# Substitutions in a minibinder against a bacterial host-attachment protein

The target was a protein from Pseudomonadota described as required for attachment to host cells, and the sequence used may represent one domain of it. Its binding site consisted mainly of a helical surface, together with a neighbouring strand and loops.

Target sequence: MLTNGSTWFLVADGRRARVLIEERRGANLEAPADLAMEISEDELYDAQDRPPRSFDRVGAGRHAMDKGRSLHEQEETNFLNRVAERIVDADKQRRFDHLVIAAPPRALGILREKLAAVQSRIRAETPKDLLDEPEPKLRERLQELLR

The starting design was a helical minibinder of 94 residues.

Starting sequence: ELELYYEMYYFLYAIAEGEKEYVEELINYLEGEIKIVESEEAKKIIKKTLNFLNKVSGGLSEEEFKKKIGELRKEIEEIIKEVKEIIEELEANQ

Folding the sequences together gives this model.
Amino acid sequence: MLTNGSTWFLVADGRRARVLIEERRGANLEAPADLAMEISEDELYDAQDRPPRSFDRVGAGRHAMDKGRSLHEQEETNFLNRVAERIVDADKQRRFDHLVIAAPPRALGILREKLAAVQSRIRAETPKDLLDEPEPKLRERLQELLR
Amino acid sequence: ELELYYEMYYFLYAIAEGEKEYVEELINYLEGEIKIVESEEAKKIIKKTLNFLNKVSGGLSEEEFKKKIGELRKEIEEIIKEVKEIIEELEANQ
């Protein structure tokens, strides 16, 4: 049973993520553009967590050719880690009370492992890629997860 | 290791709901993982899961797949429960 409070619906796959927000139970879903994310060059080097930026990037990309498929999977993992970090940061700022996650199985597994710190806020999960659902049907599907 | 079990859980859940496209994807993932995992418990559950997946793999139609999953419902639900118990045990030990 979902109580009142804001709900964030994280809808993601290995290359894109969006957050839809229901500020109160039954409110219209808002989709802030600043919470939309796409896989980027930052995921190519596994450097998202590094504090210094000056010289760390110089040689990293040259070793990738023998592991093209493995590198592709690593790029998606790096992206999903960045998505999870955004959610963890938002939790630290108390920006939501409830989290619902929709993502294909691999992406959901990666996200769940990284979202351990916010596990108490996760109310529902579905292993489905809903990023291409039209907004009215997307709202229906997301609200069904809360029932 | 925890990521492995979460991915197994969500793939199996989708397969149990009738989404046949994830069968081959999970097979490919697990065939890669079994080569690199060190835990004997991980190897055991991966092998059990691959054995199940081979029973429902191949060129089945959507209708044939859903019928087969229904016939094997107890087996897939047992595997899902076992994976979830492993996840819960790992999280309790953190």

On the target, the helical part of the site presented Pro105, Arg106, Leu108, Gly109, Ile110, Arg112 and Glu113, flanked by Ala116, Gln119, Glu125, Pro127 and Lys128. The binder faced this surface mostly with its first helix.

All structures and binding outcomes described here were computed rather than measured. Each design was made from, and compared with, the best one up to that point, called the reference.

1. The first design carried E91D in the binder's fourth helix, where Glu91 only grazed target Gln119. The variant showed essentially unchanged predicted binding, and the starting design remained the reference. Asp91 made marginal contact with target Ala116 and Gln119. The substitution kept the negative charge while shortening the side chain by one methylene group, which probably mattered little for a residue so loosely engaged in this model.

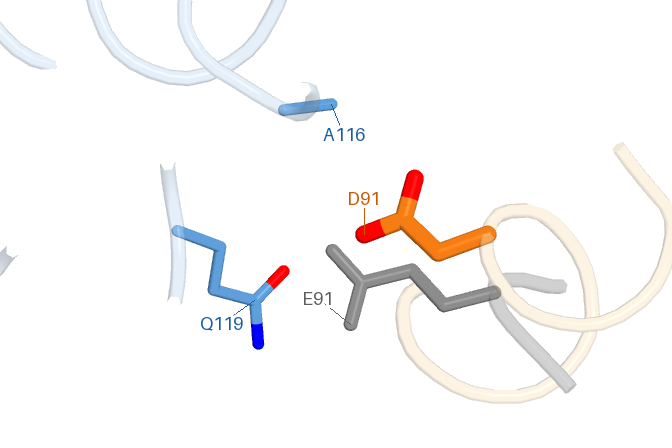
E91D is shown beside target Ala116 and Gln119, with the old side chain in gray, the new one in orange and target residues in blue. Dashes in these pictures mark polar contacts in a single prediction; the discussion ignores those that don't recur across predictions.

2. Y10K replaced a first-helix tyrosine that lay against target Pro105, Leu108, Gly109 and Arg112 and formed a hydrogen bond with Glu125. The prediction placed Y10K far below the reference, and it was discarded. No reliable binding arrangement emerged, so the lysine's contacts could not be assigned. A flexible, charged chain was presumably a poor replacement for a broad ring, particularly beside the positive charge of target Arg112.

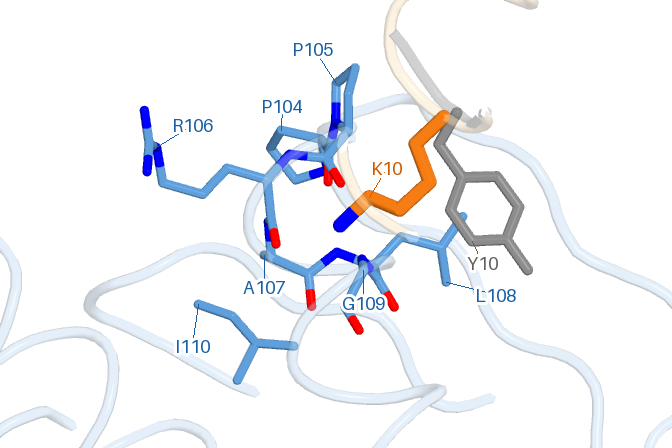
Y10K is overlaid on the reference pose, with the target stretch from Pro104 to Ile110 drawn.

3. A14Y put a large aromatic residue in the first helix, where Ala14 lightly brushed target Pro105 and Pro127. The predicted result was a severe impairment, so alanine stayed. The variant could not be placed on the target with confidence. One plausible reading is that the space over the two prolines could take a methyl group but not a ring: a light contact does not always mean there is room to fill.

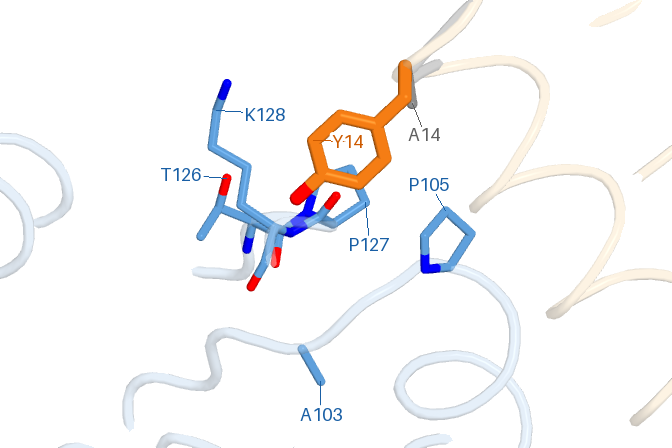
A14Y is overlaid on the reference pose near target Pro105, Pro127 and Lys128.

4. F11Q+Y22D changed two aromatic residues of the binder. Phe11, in the first helix, rested on target Pro105 and Arg106, while Tyr22 met Pro105 from the second helix. With both substitutions introduced, the computed verdict was a large impairment, and neither was kept. The model gave no trustworthy pose. Aromatic rings often stack well on proline, so uncovering target Pro105 was a likely cause, although this design could not divide the blame between the two changes.

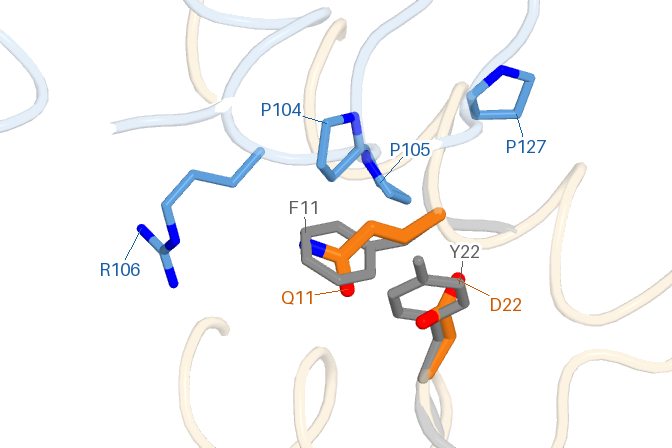
F11Q+Y22D is superimposed on the reference pose beside target Pro104, Pro105, Arg106 and Pro127.

5. E7Q exchanged an acid for an amide of similar size in the first helix, where Glu7 sat against target Gly109. The variant showed improved predicted binding and became the reference. Gln7 lay against target Arg106 and formed a hydrogen bond with its backbone. Unlike a carboxylate, an amide can donate a hydrogen bond to a backbone carbonyl, which may explain the gain.

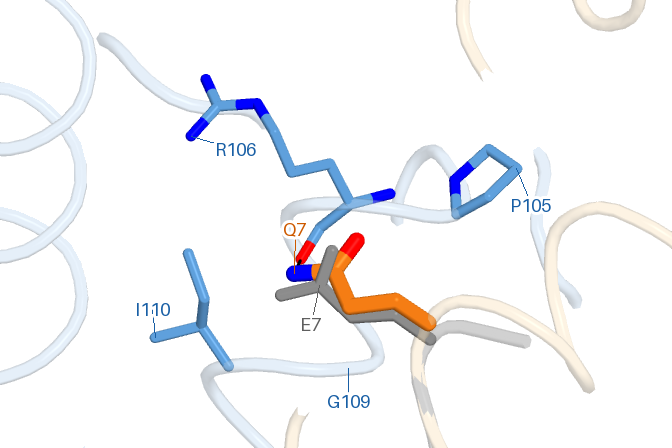
E7Q is shown with target Pro105, Arg106, Gly109 and Ile110.

6. F11H altered the binder ring that rested on target Pro105 and Arg106. Modelling placed it far above the reference, and it was carried forward alongside E7Q. His11 contacted the same two residues, so its partners alone did not explain so large a gain. Possibly the smaller, more polar ring fitted better beside the arginine while still offering the proline a flat face.

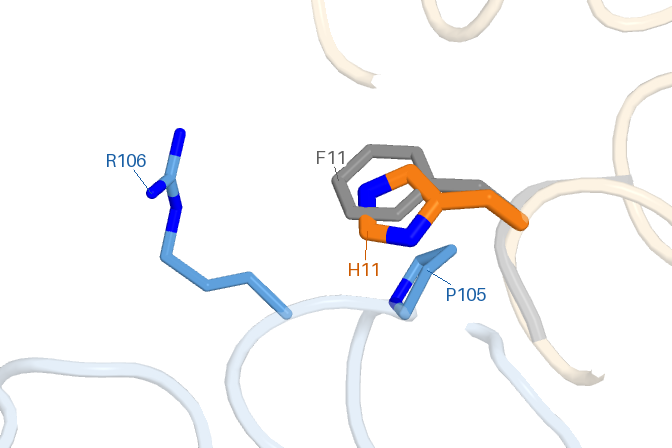
F11H is shown against target Pro105 and Arg106.

7. Q7N shortened the binder amide that leaned on target Arg106 and bonded to its backbone. The prediction pointed to an impairment, and Gln7 was retained. Asn7 only skimmed target Pro105 and Arg106, without the hydrogen bond. Binder Glu91, which by now had a salt bridge to target Arg112 and firmer contact with Gln119 in the reference, lost both. Asparagine was probably too short to reach the backbone, and the distant losses suggested a shift in how the binder sat.

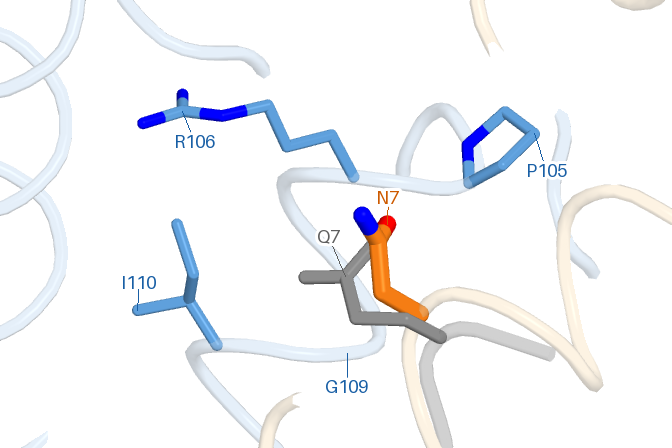
Q7N is shown near target Pro105, Arg106, Gly109 and Ile110.

8. E3G removed a first-helix side chain that touched target Ile110 and Glu113, with its negative charge close to that of Glu113. Once E3G was introduced, the predicted verdict for binding was an improvement, and this design became the reference. Gly3 kept only a faint contact with target Glu113. Relief of charge repulsion probably outweighed both the lost packing and glycine's usual cost to a helix. No other replacement was tried here, so glycine itself may not have been essential.

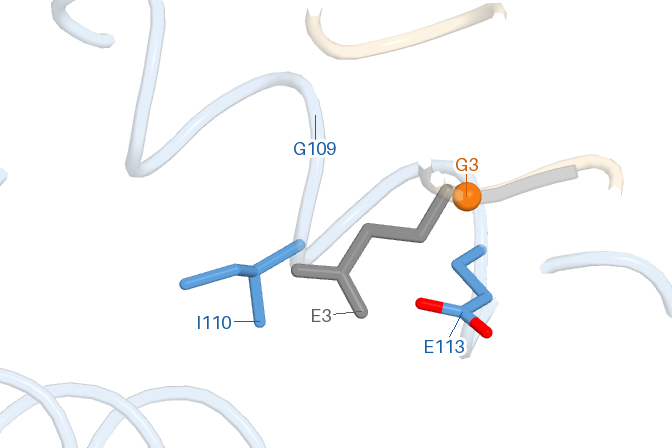
E3G is shown with target Gly109, Ile110 and Glu113.

9. H11Y placed a larger ring where binder His11 met target Pro105 and Arg106. The variant showed reduced predicted binding, so histidine stayed. Tyr11 still lay against both residues, and again the contacts did not account for the difference. Since phenylalanine and tyrosine each ranked below histidine, a compact five-membered ring seemed to suit this spot better than a six-membered one, with or without a hydroxyl.

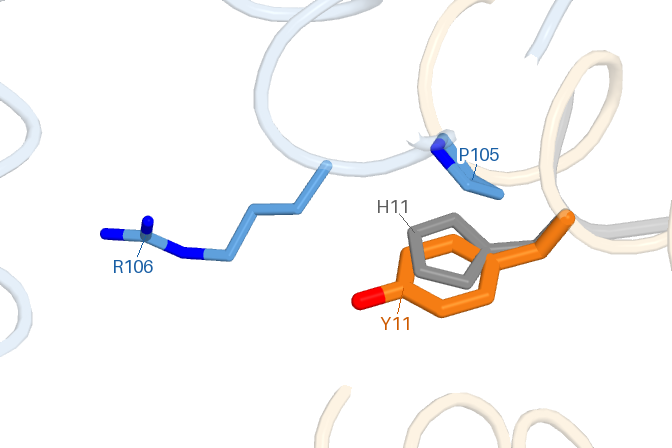
H11Y is shown beside target Pro105 and Arg106.

10. Q7D put a short acid in place of the binder glutamine that contacted target Arg106 and bonded to its backbone. The calculation placed Q7D far below the reference, and it was dropped. Asp7 formed a salt bridge with target Arg106, but the backbone bond disappeared, as did the contacts of binder Glu91 with target Arg112 and Gln119. The new charge pair apparently could not repay those losses. Of the four residues compared at this position, only glutamine combined the longer reach with a hydrogen bond donor.

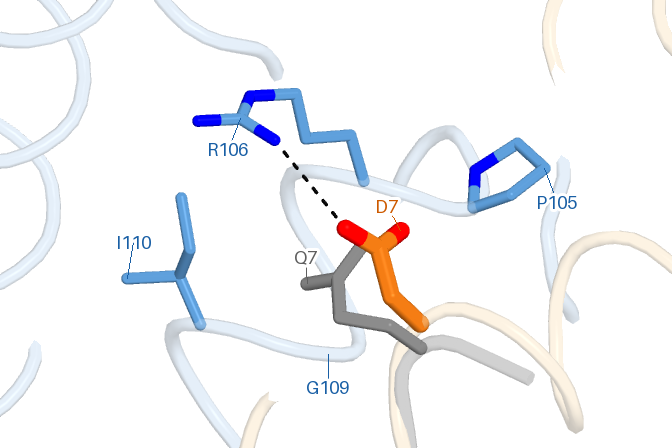
Q7D is shown among target Pro105, Arg106, Gly109 and Ile110.

11. A14L enlarged binder Ala14, which in the current reference just brushed target Pro105. The computed outcome was a large impairment, and alanine was kept. Leu14 settled against target Pro105 and Pro127, so the added contact did not itself explain the result. Taken with A14Y, it suggested that bulk here interfered with the seating of the rest of the helix, even when the side chain was hydrophobic like its neighbours.

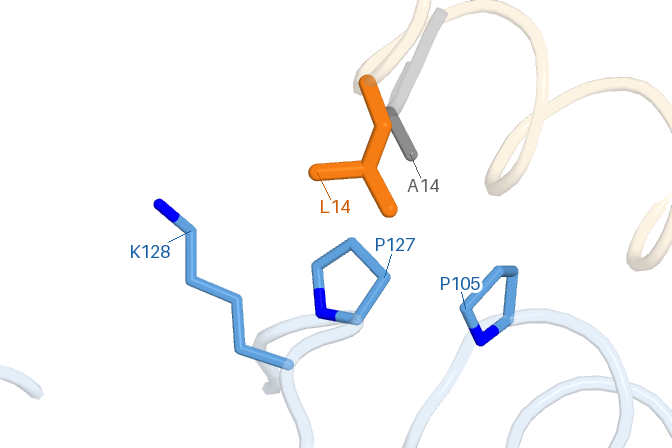
A14L is shown with target Pro105, Pro127 and Lys128.

12. E1S+Y13L changed the binder's N-terminal Glu1, which had no consistent contact with the target, and first-helix Tyr13, which rested on target Pro127. With the pair introduced, the predicted verdict was an improvement, and both entered the reference. Ser1 lightly touched target Glu113, while Leu13 made only glancing contact with Pro127. Removing another acid near Glu113 might have helped, as might trimming the bulk beside Pro127, but neither substitution was tested alone and neither could be given the credit.

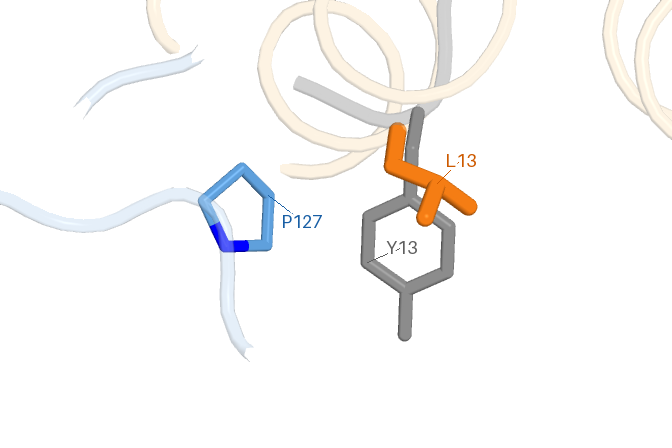
The Y13L substitution is shown next to target Pro127.

13. Y22R replaced the second-helix ring that lay on target Pro105 with a long, positively charged chain. The variant showed greatly reduced predicted binding and was set aside. Its position on the target was too uncertain for contacts to be read. Both designs that put a charged residue in place of Tyr22 had now fared badly, and this single substitution supported the inference that the ring's cover of Pro105 mattered in itself.

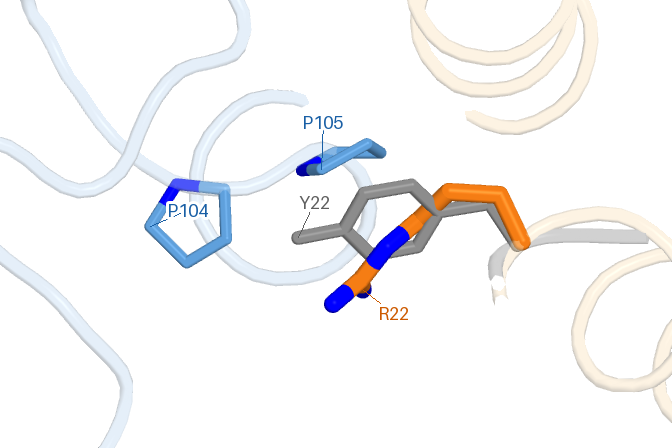
Y22R is overlaid on the reference pose beside target Pro104 and Pro105.

14. Y10V introduced a small, branched side chain where binder Tyr10 spanned target Pro105, Leu108, Gly109, Arg112 and Glu125, with hydrogen bonds to the last two. The prediction ranked it far below the reference, so Tyr10 remained. Val10 reached only Pro105 and Leu108, and closer contact between binder Ala14 and target Pro127 did not compensate. Together with Y10K, this implied a need for tyrosine's combination of a broad ring and a polar tip.

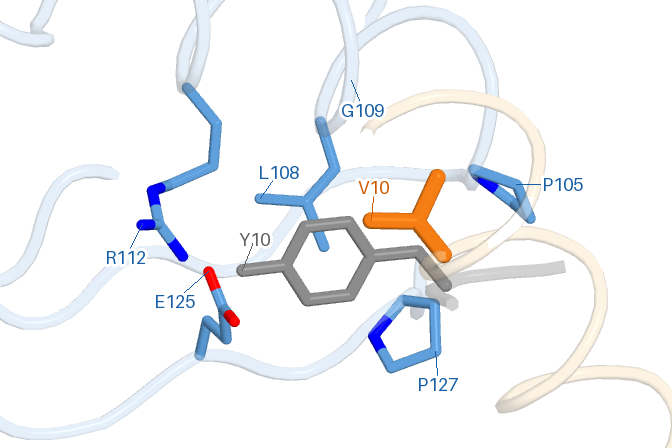
Y10V is shown with target Pro105, Leu108, Gly109, Arg112, Glu125 and Pro127.

15. Y6N replaced a first-helix tyrosine that covered target Gly109, Arg112 and Glu113 and formed a hydrogen bond with Arg112. The modelled effect was an impairment, and the reference stood. Asn6 merely grazed Gly109 and Glu113 and no longer engaged Arg112, although binder Ala14 again gained contact with target Pro127. A glycine leaves a helix surface open for a large ring to lie on, and asparagine was probably too small to cover Gly109 and also reach the arginine.

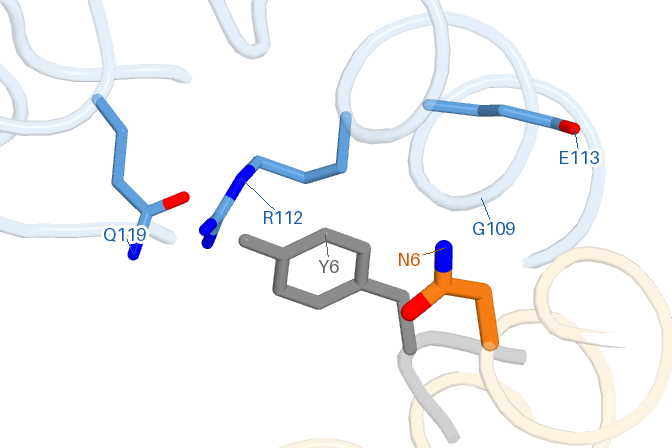
Y6N is shown near target Gly109, Arg112, Glu113 and Gln119.

The best design overall was design 12, which carried E1S+E3G+E7Q+F11H+Y13L. It ranked far above the starting design in predicted binding, and its interface was modelled with confidence.

Final sequence: SLGLYYQMYYHLLAIAEGEKEYVEELINYLEGEIKIVESEEAKKIIKKTLNFLNKVSGGLSEEEFKKKIGELRKEIEEIIKEVKEIIEELEANQ

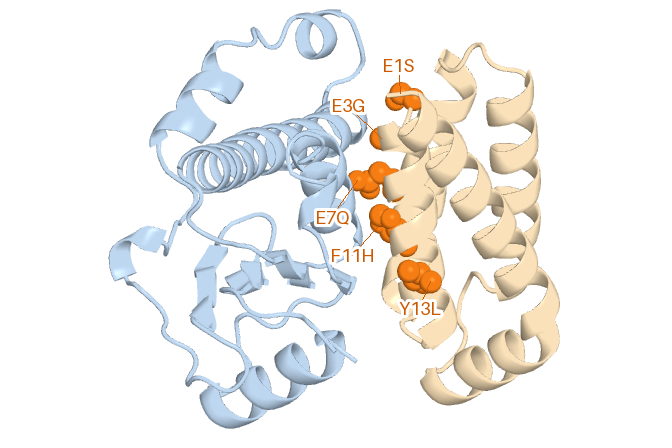
The whole final complex is shown with the target in pale blue, the binder in pale orange and the side chains that differ from the start as orange spheres.

Against this target, the predictions favored an interface carried by the binder's first helix. Tyr6 and Tyr10 laid broad rings over target Gly109 and Arg112, both forming hydrogen bonds with the arginine and Tyr10 also with Glu125. Position 7 did best with glutamine, an amide long enough to reach the backbone of target Arg106. Around target Pro105, the preference was for a compact histidine at position 11, a small alanine at 14 and a tyrosine at 22 in the second helix. Salt bridges from binder Glu19 to target Lys128 and from binder Glu91 to target Arg112 completed the modelled interface, although their own contributions were not isolated. The predictions argued against an acid at position 3 facing target Glu113, short or acidic residues at 7, bulk at 14, and replacing the rings at 6, 10 and 22 with small or charged side chains.